Reading a nanobody's interface with a response regulator receiver domain

A leucine juts from a helix of our target, offering an oily side chain on a surface otherwise rich in acidic groups. The target is a response regulator receiver domain-containing protein from Rhizobiaceae, and the binder is a nanobody of 124 residues.

The target sequence is: MLVLIVDPEYLVALDGEQVLSDALECDVQIAMPRDYHAALETHRFDVVLIDVRVVQDDVADAAQRIAAAGANVVLSSLSHVNANGFAAWPGAPVVLKPFDDKTLIEAVKNAATNDRDVSSPPA

The starting nanobody is: QVQLQESGGGLVQAGGSLKLSCTASGLNVGNYRVGWFRQIARKKREFVASIRISNGYLNYLDSVKGRFIISRDDAKNTLYLQMNSLKPEDTAVYYCAALYFYRAGGELLSEEYWGQGTQVTVSS

Modelled complex:
Amino acid sequence: MLVLIVDPEYLVALDGEQVLSDALECDVQIAMPRDYHAALETHRFDVVLIDVRVVQDDVADAAQRIAAAGANVVLSSLSHVNANGFAAWPGAPVVLKPFDDKTLIEAVKNAATNDRDVSSPPA
Amino acid sequence: QVQLQESGGGLVQAGGSLKLSCTASGLNVGNYRVGWFRQIARKKREFVASIRISNGYLNYLDSVKGRFIISRDDAKNTLYLQMNSLKPEDTAVYYCAALYFYRAGGELLSEEYWGQGTQVTVSS
């Protein structure tokens, strides 16, 4: 399983990488927000863990790129208002920061086993 | 206003040792994750070592494991990197970095701070 983590703060992405790599049989790649389009073109990821702030200005574009790359999305957020979902991207699972290890691990595992159409583009 | 300041870099022969220090001002040295990174010329910055504050877990880049030791001294608000058995490929600018989570105005914020770096040069 190959996971891409995208976060405006490198150390947040690193924390996620270390939690997932310790718990799962997975490889993790980190991309900064300006680099994640290129990362999606270079590798085939199973899951993309991406902060809502990276996608919020054009959710439709982000959803299309991630789906076209064959990956499922998990969103991350600092804001508790997104705990039950990110309104601009209905149906995308959300994990809150700071990452709870069990919650993060389970969200990524569920995304990796789901049908790739589960994270449908917003309307 | 956290400022991180590295020291202890310099020129050393292969097989030698250096100890880097990173001192924080304004806040404790990190409250969530602190670490060392390096930038080799013309390459992306790479992870070297970190401490997760909540559980004390240590992580190392595979190529430095067993040679480098990360530690901290809370009384001095200082993060260290003991670098042993240095190789020419360890030549880089070494950066200290700290990740903080805290609340301001009821809002959860995250901030990361980076030092300006200290040069380590390992001659063959």

Every structure and binding effect here is a computed prediction, and none is measured. Numbering runs sequentially along each chain, without any antibody scheme.

That leucine is target Leu11, and in the starting model the binder's Phe37, Ala97, Leu99 and Glu112 gather around it. Further along the helix, target Asp15 pairs with binder Arg33 and Arg52, while the binder's CDR3 loop reaches target Glu9 and a patch formed by Leu78, Lys97 and Pro98. We compare each mutant with the working design, meaning the best so far, beginning with the starting nanobody.

1. Can you determine whether binding rises after E112Y, in CDR3? It is predicted to fall sharply. Binder Glu112 lies against target Glu9 and Leu11, makes a backbone hydrogen bond to Glu9, and bonds to the backbone of target Tyr10 and Leu11. With tyrosine, the model finds no reliable placement for the binder. Perhaps the ring cannot stand in for the carboxylate, though we have no new contacts to inspect. We keep glutamate.

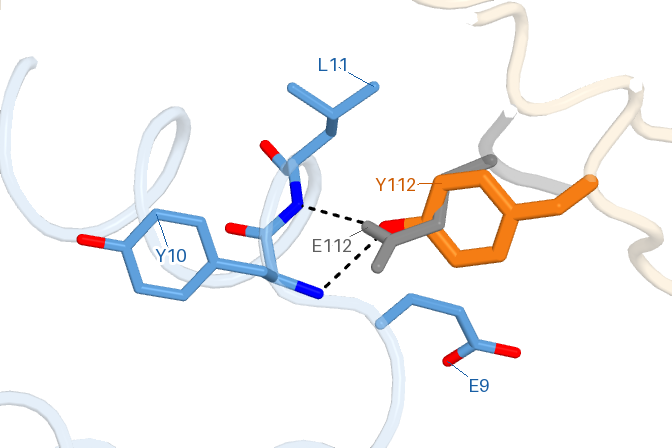
E112Y is shown beside target Glu9, Tyr10 and Leu11, with the old side chain gray, the new one orange and the target's residues blue. Each close-up shows one of several predicted models, with close polar atoms joined by dashes; the description keeps to bonds found in a majority of the models.

2. If we swap in F101M, also in CDR3, does the binder hold the target any differently? Yes, its predicted hold weakens. Binder Phe101 spans target Leu78, Lys97 and Pro98, whereas methionine reaches only Pro98, and the backbone hydrogen bond from binder Glu111 to target Glu9 disappears. A flexible chain seems to cover this patch less well than a flat ring, so phenylalanine stays.

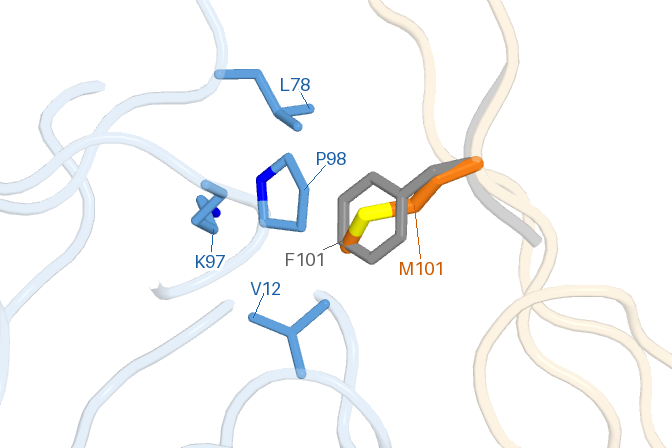
F101M is shown with target Val12, Leu78, Lys97 and Pro98.

3. Would you call A97L, at the base of CDR3, a gain or a loss for binding? A large loss, by the prediction. Both side chains touch target Leu11, but the neighbours rearrange. Binder Phe37 loses target Leu11 and Leu14, and binder Ser50 loses its hydrogen bond to target Gln18, while binder Arg33 and Phe47 pick up target Leu11 and Tyr10 respectively. The added bulk probably crowds a spot already filled. We retain alanine.

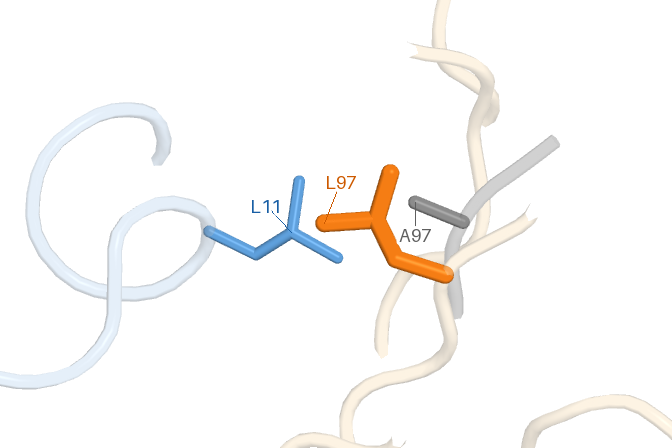
A97L is shown next to target Leu11.

4. Can F101W be regarded as beneficial for engaging the target? No, it is computed to be highly detrimental. Where phenylalanine rests on target Leu78, Lys97 and Pro98, tryptophan yields no trustworthy arrangement of the complex. Its larger ring may not fit, although no contacts are available to confirm that. The working design is unchanged.

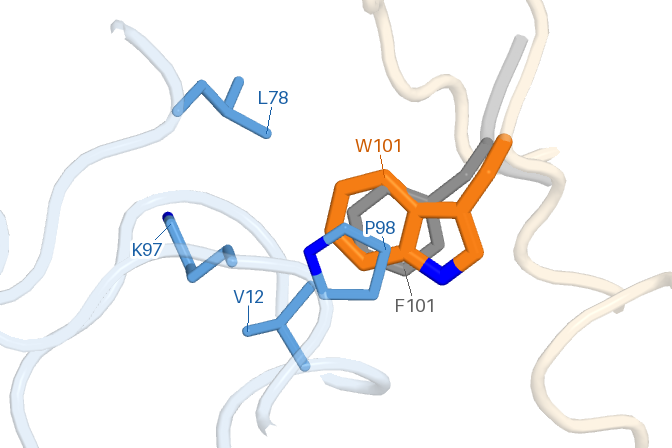
F101W is shown among target Val12, Leu78, Lys97 and Pro98.

5. Would you expect F101L to destabilise the complex? Yes, the modelled complex is less stable. Like methionine, leucine keeps target Pro98, lets go of Leu78 and Lys97, and costs binder Glu111 its bond to target Glu9. A new contact between binder Glu112 and target Tyr10 does not make up the difference. Taken together, these replacements suggest that shape matters here as well as oiliness, and we stay with phenylalanine.

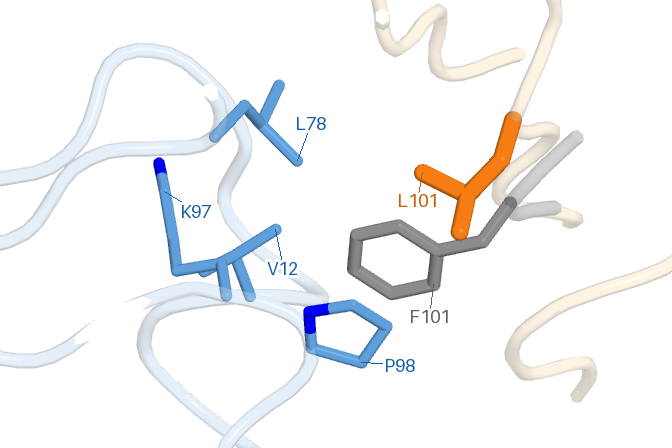
F101L is shown facing target Val12, Leu78, Lys97 and Pro98.

6. Does binding rise after R33E, in CDR1? No, predicted binding falls steeply. Binder Arg33 forms a salt bridge with target Asp15 and a hydrogen bond with target Gln18, while the glutamate mutant cannot be placed with any confidence. A negative charge facing Asp15 plausibly repels it. We discard the edit.

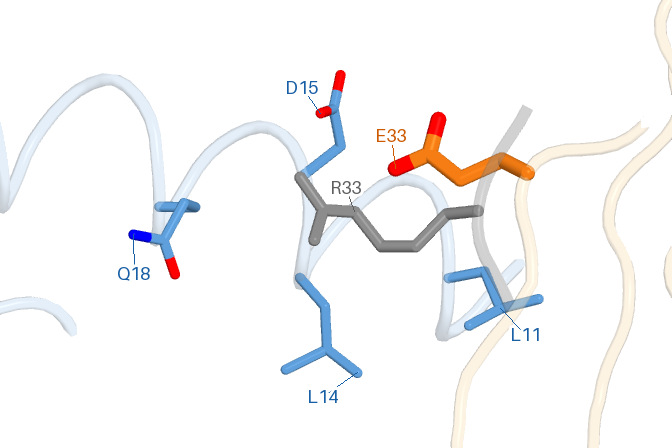
R33E is shown with target Leu11, Leu14, Asp15 and Gln18.

7. With S110Y in CDR3, does the binder hold on any differently? Yes, it is predicted to lose much of its hold. Binder Ser110 hydrogen-bonds to target Glu9 and nestles against target Leu78. Tyrosine leaves no dependable model of the interface, so we can only suspect that there is too little room for a ring. Serine remains.

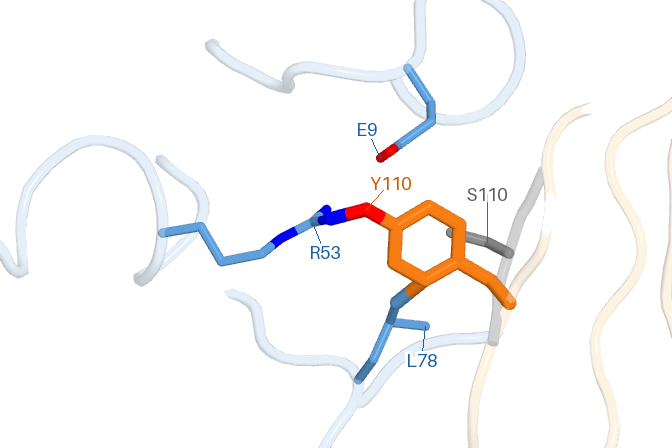
S110Y is shown near target Glu9, Arg53 and Leu78.

8. In your view, is E112R a gain or a loss? Seemingly a heavy loss in predicted binding. Arginine makes a salt bridge with target Glu9, but gives up the hydrogen bonds to target Glu9, Tyr10 and Leu11 that involve backbone atoms. The binder shifts, its Tyr32 leaves target Asp15 and Pro98, and its Lys44 approaches the like charge of target Arg34, despite some new packing on target Tyr10 and Leu11. The first turn of a helix exposes backbone NH groups, which glutamate can probably cap here and arginine cannot. We keep Glu112.

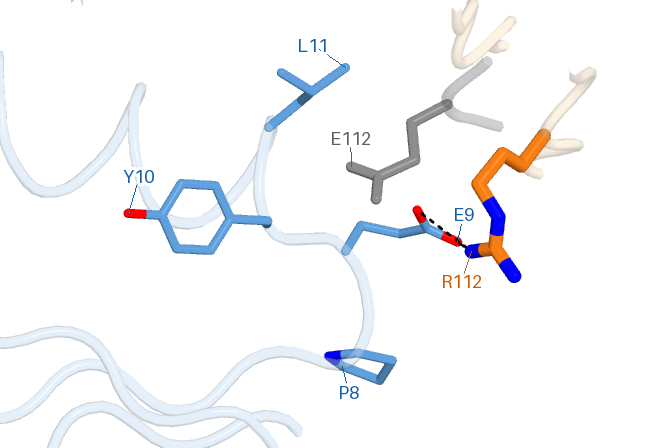
E112R is shown alongside target Pro8, Glu9, Tyr10 and Leu11.

9. Can we count N59H, in CDR2, as beneficial? Yes, the prediction says it is. Asparagine simply leans on target Gln18, whereas histidine touches and hydrogen-bonds to both Gln18 and Asp22, a helical turn apart. Binder Arg52 also gains a hydrogen bond to the backbone of target Phe99. The ring's extra reach, with nitrogens that can donate or accept, appears to suit this polar stretch. N59H enters the working design.

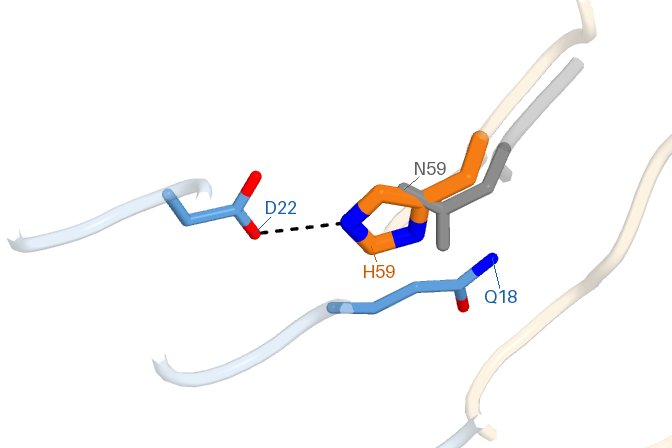
N59H is shown with target Gln18 and Asp22.

10. Should we expect R52K, also in CDR2, to destabilise the complex? Yes, its computed stability drops. Lysine preserves the salt bridges to target Asp15 and Asp101 but lacks the hydrogen bond to the backbone of target Phe99. Charge alone seems insufficient, perhaps because arginine's broad guanidinium group can serve more partners at once. Arginine stays.

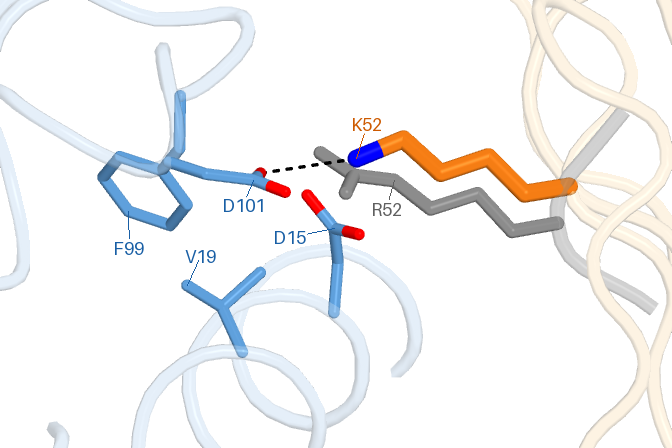
R52K is shown amid target Asp15, Val19, Phe99 and Asp101.

11. Can you work out whether binding rises after Y32H, in CDR1? It does rise, in the prediction. In the working design, binder Tyr32 contacts target Asp15 and Pro98 and hydrogen-bonds to the backbone of target Phe99. Histidine keeps only the contact with Asp15, so the contacts do not explain the gain. We carry Y32H forward with N59H.

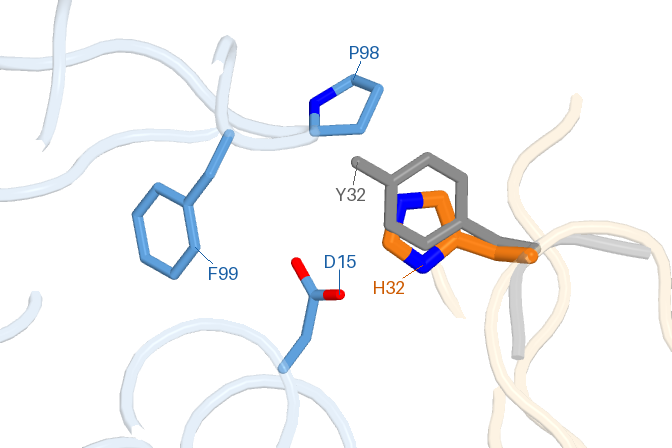
Y32H is shown beside target Asp15, Pro98 and Phe99.

12. If we swap in R33H, does the binder's grip change? Yes, the modelled grip is far weaker. Arginine now stretches along target Leu14, Asp15 and Gln18, with its salt bridge and hydrogen bond intact. Histidine only grazes Asp15, and binder His59 loses its hydrogen bond to target Gln18. The short polar ring probably leaves this face of the helix poorly covered. We set the mutant aside.

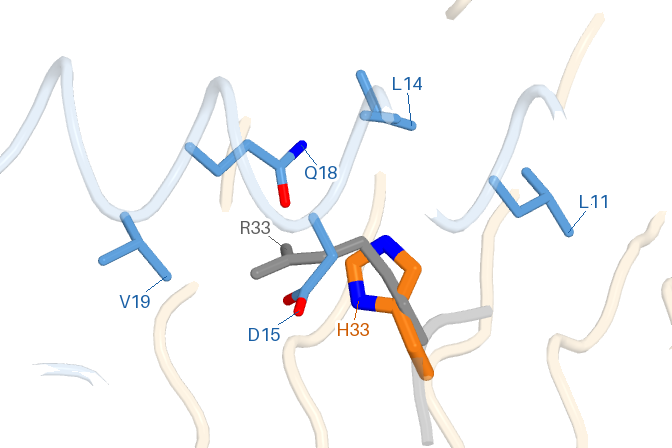
R33H is shown with target Leu11, Leu14, Asp15, Gln18 and Val19.

13. Would you judge S110D a gain or a loss? Seemingly neither, as predicted binding is about the same. Aspartate gives up serine's hydrogen bond to target Glu9, sits against target Glu9, Val12 and Leu78, and forms salt bridges with target Arg53 and Lys97. It also comes close to the negative charges of target Asp7 and Glu9, and binder His59 loses its bond to target Gln18. Attraction and penalty may roughly cancel. The working design keeps serine.

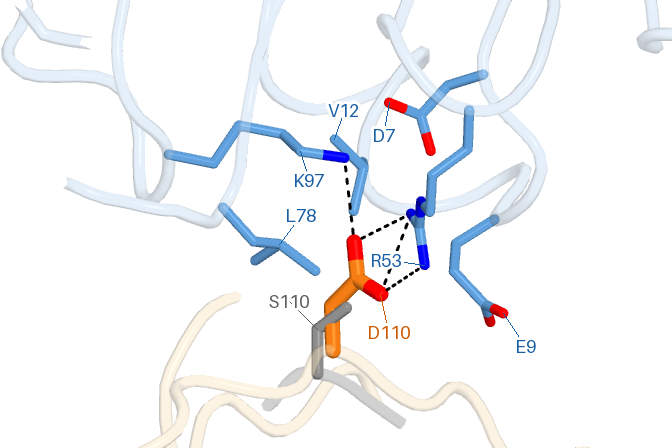
S110D is shown among target Asp7, Glu9, Val12, Arg53, Leu78 and Lys97.

14. Is R33L beneficial for engaging the target? Yes, it is predicted to help. Leucine surrenders the salt bridge to target Asp15 and the hydrogen bond to target Gln18, but settles against target Leu11, Leu14 and Asp15. Binder Glu111 also recovers a backbone hydrogen bond to target Glu9, absent from the working design's model. Set beside glutamate and histidine, this suggests that nonpolar cover for the helix matters more here than positive charge, especially as binder Arg52 still pairs with Asp15. We adopt R33L.

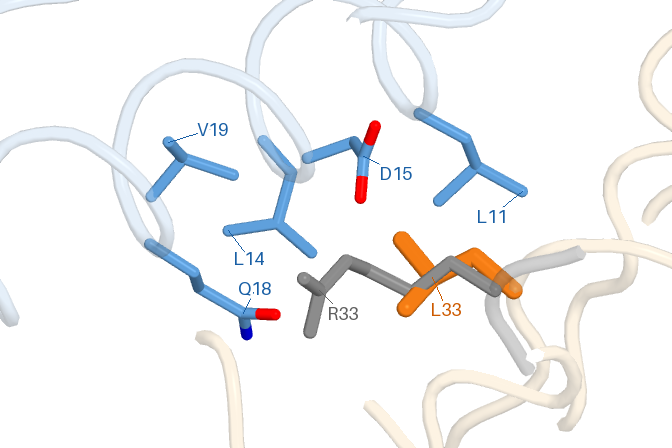
R33L is shown facing target Leu11, Leu14, Asp15, Gln18 and Val19.

15. Do you expect E112I to destabilise the complex? Yes, and severely, according to the model. Isoleucine still touches target Glu9 and Leu11 but makes none of glutamate's hydrogen bonds. Binder Glu111 loses its bond to Glu9, and binder Trp114 parts from Leu11. As with tyrosine and arginine, the likely problem is the missing carboxylate at the start of the helix. Glutamate stays.

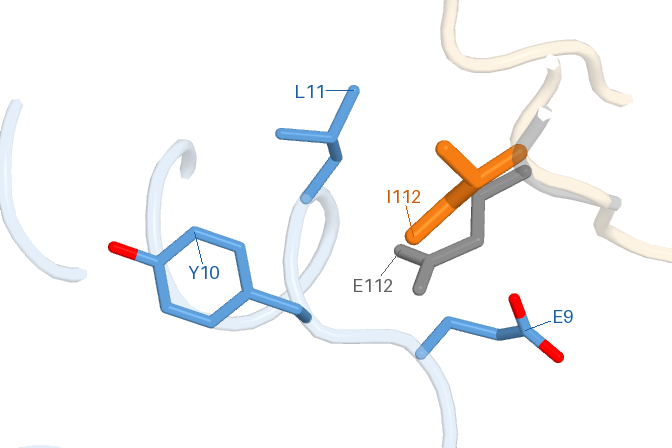
E112I is shown with target Glu9, Tyr10 and Leu11.

The best design overall therefore carries Y32H, R33L and N59H. It is predicted to bind far better than the starting nanobody, with a confidently modelled interface. In that model, binder His32 hydrogen-bonds to target Asp15, and binder His59 bonds to target Asp22 while resting against Gln18.

Its sequence is: QVQLQESGGGLVQAGGSLKLSCTASGLNVGNHLVGWFRQIARKKREFVASIRISNGYLHYLDSVKGRFIISRDDAKNTLYLQMNSLKPEDTAVYYCAALYFYRAGGELLSEEYWGQGTQVTVSS

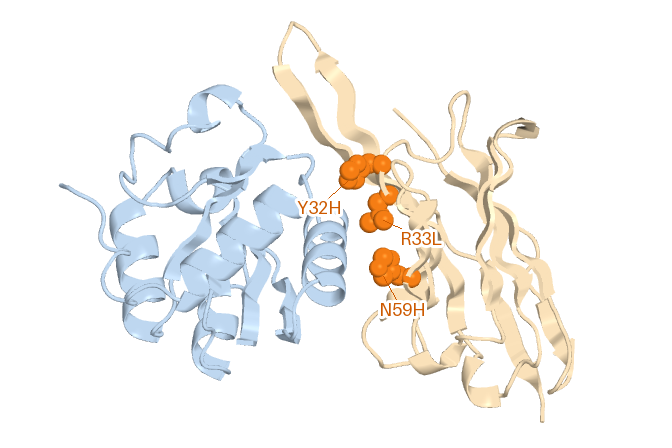
The whole final complex is shown with the target pale blue, the binder pale orange and the side chains that differ from the start as orange spheres.

What, then, does this target want from a binder? The predictions favor a close nonpolar fit around target Tyr10, Leu11 and Leu14, supplied by binder Leu33, Phe37, Phe47, Leu99 and Trp114, with a small alanine at position 97. Of these, only positions 33 and 97 are probed by edits. The predictions also favor glutamate at binder position 112 to meet the helix backbone, and phenylalanine at 101 to span target Leu78, Lys97 and Pro98. Along the acidic edge, they favor binder Arg52 between target Asp15 and Asp101, and histidines at binder positions 32 and 59. Binder position 110 accepts a compact serine or aspartate.

They weigh against added bulk at binder positions 97, 101 and 110, against replacing the Phe101 ring with a chain or Arg52 with lysine, and against glutamate or histidine at 33. They also strongly disfavor giving up binder Glu112's hydrogen bonds to the target backbone, even in exchange for a salt bridge.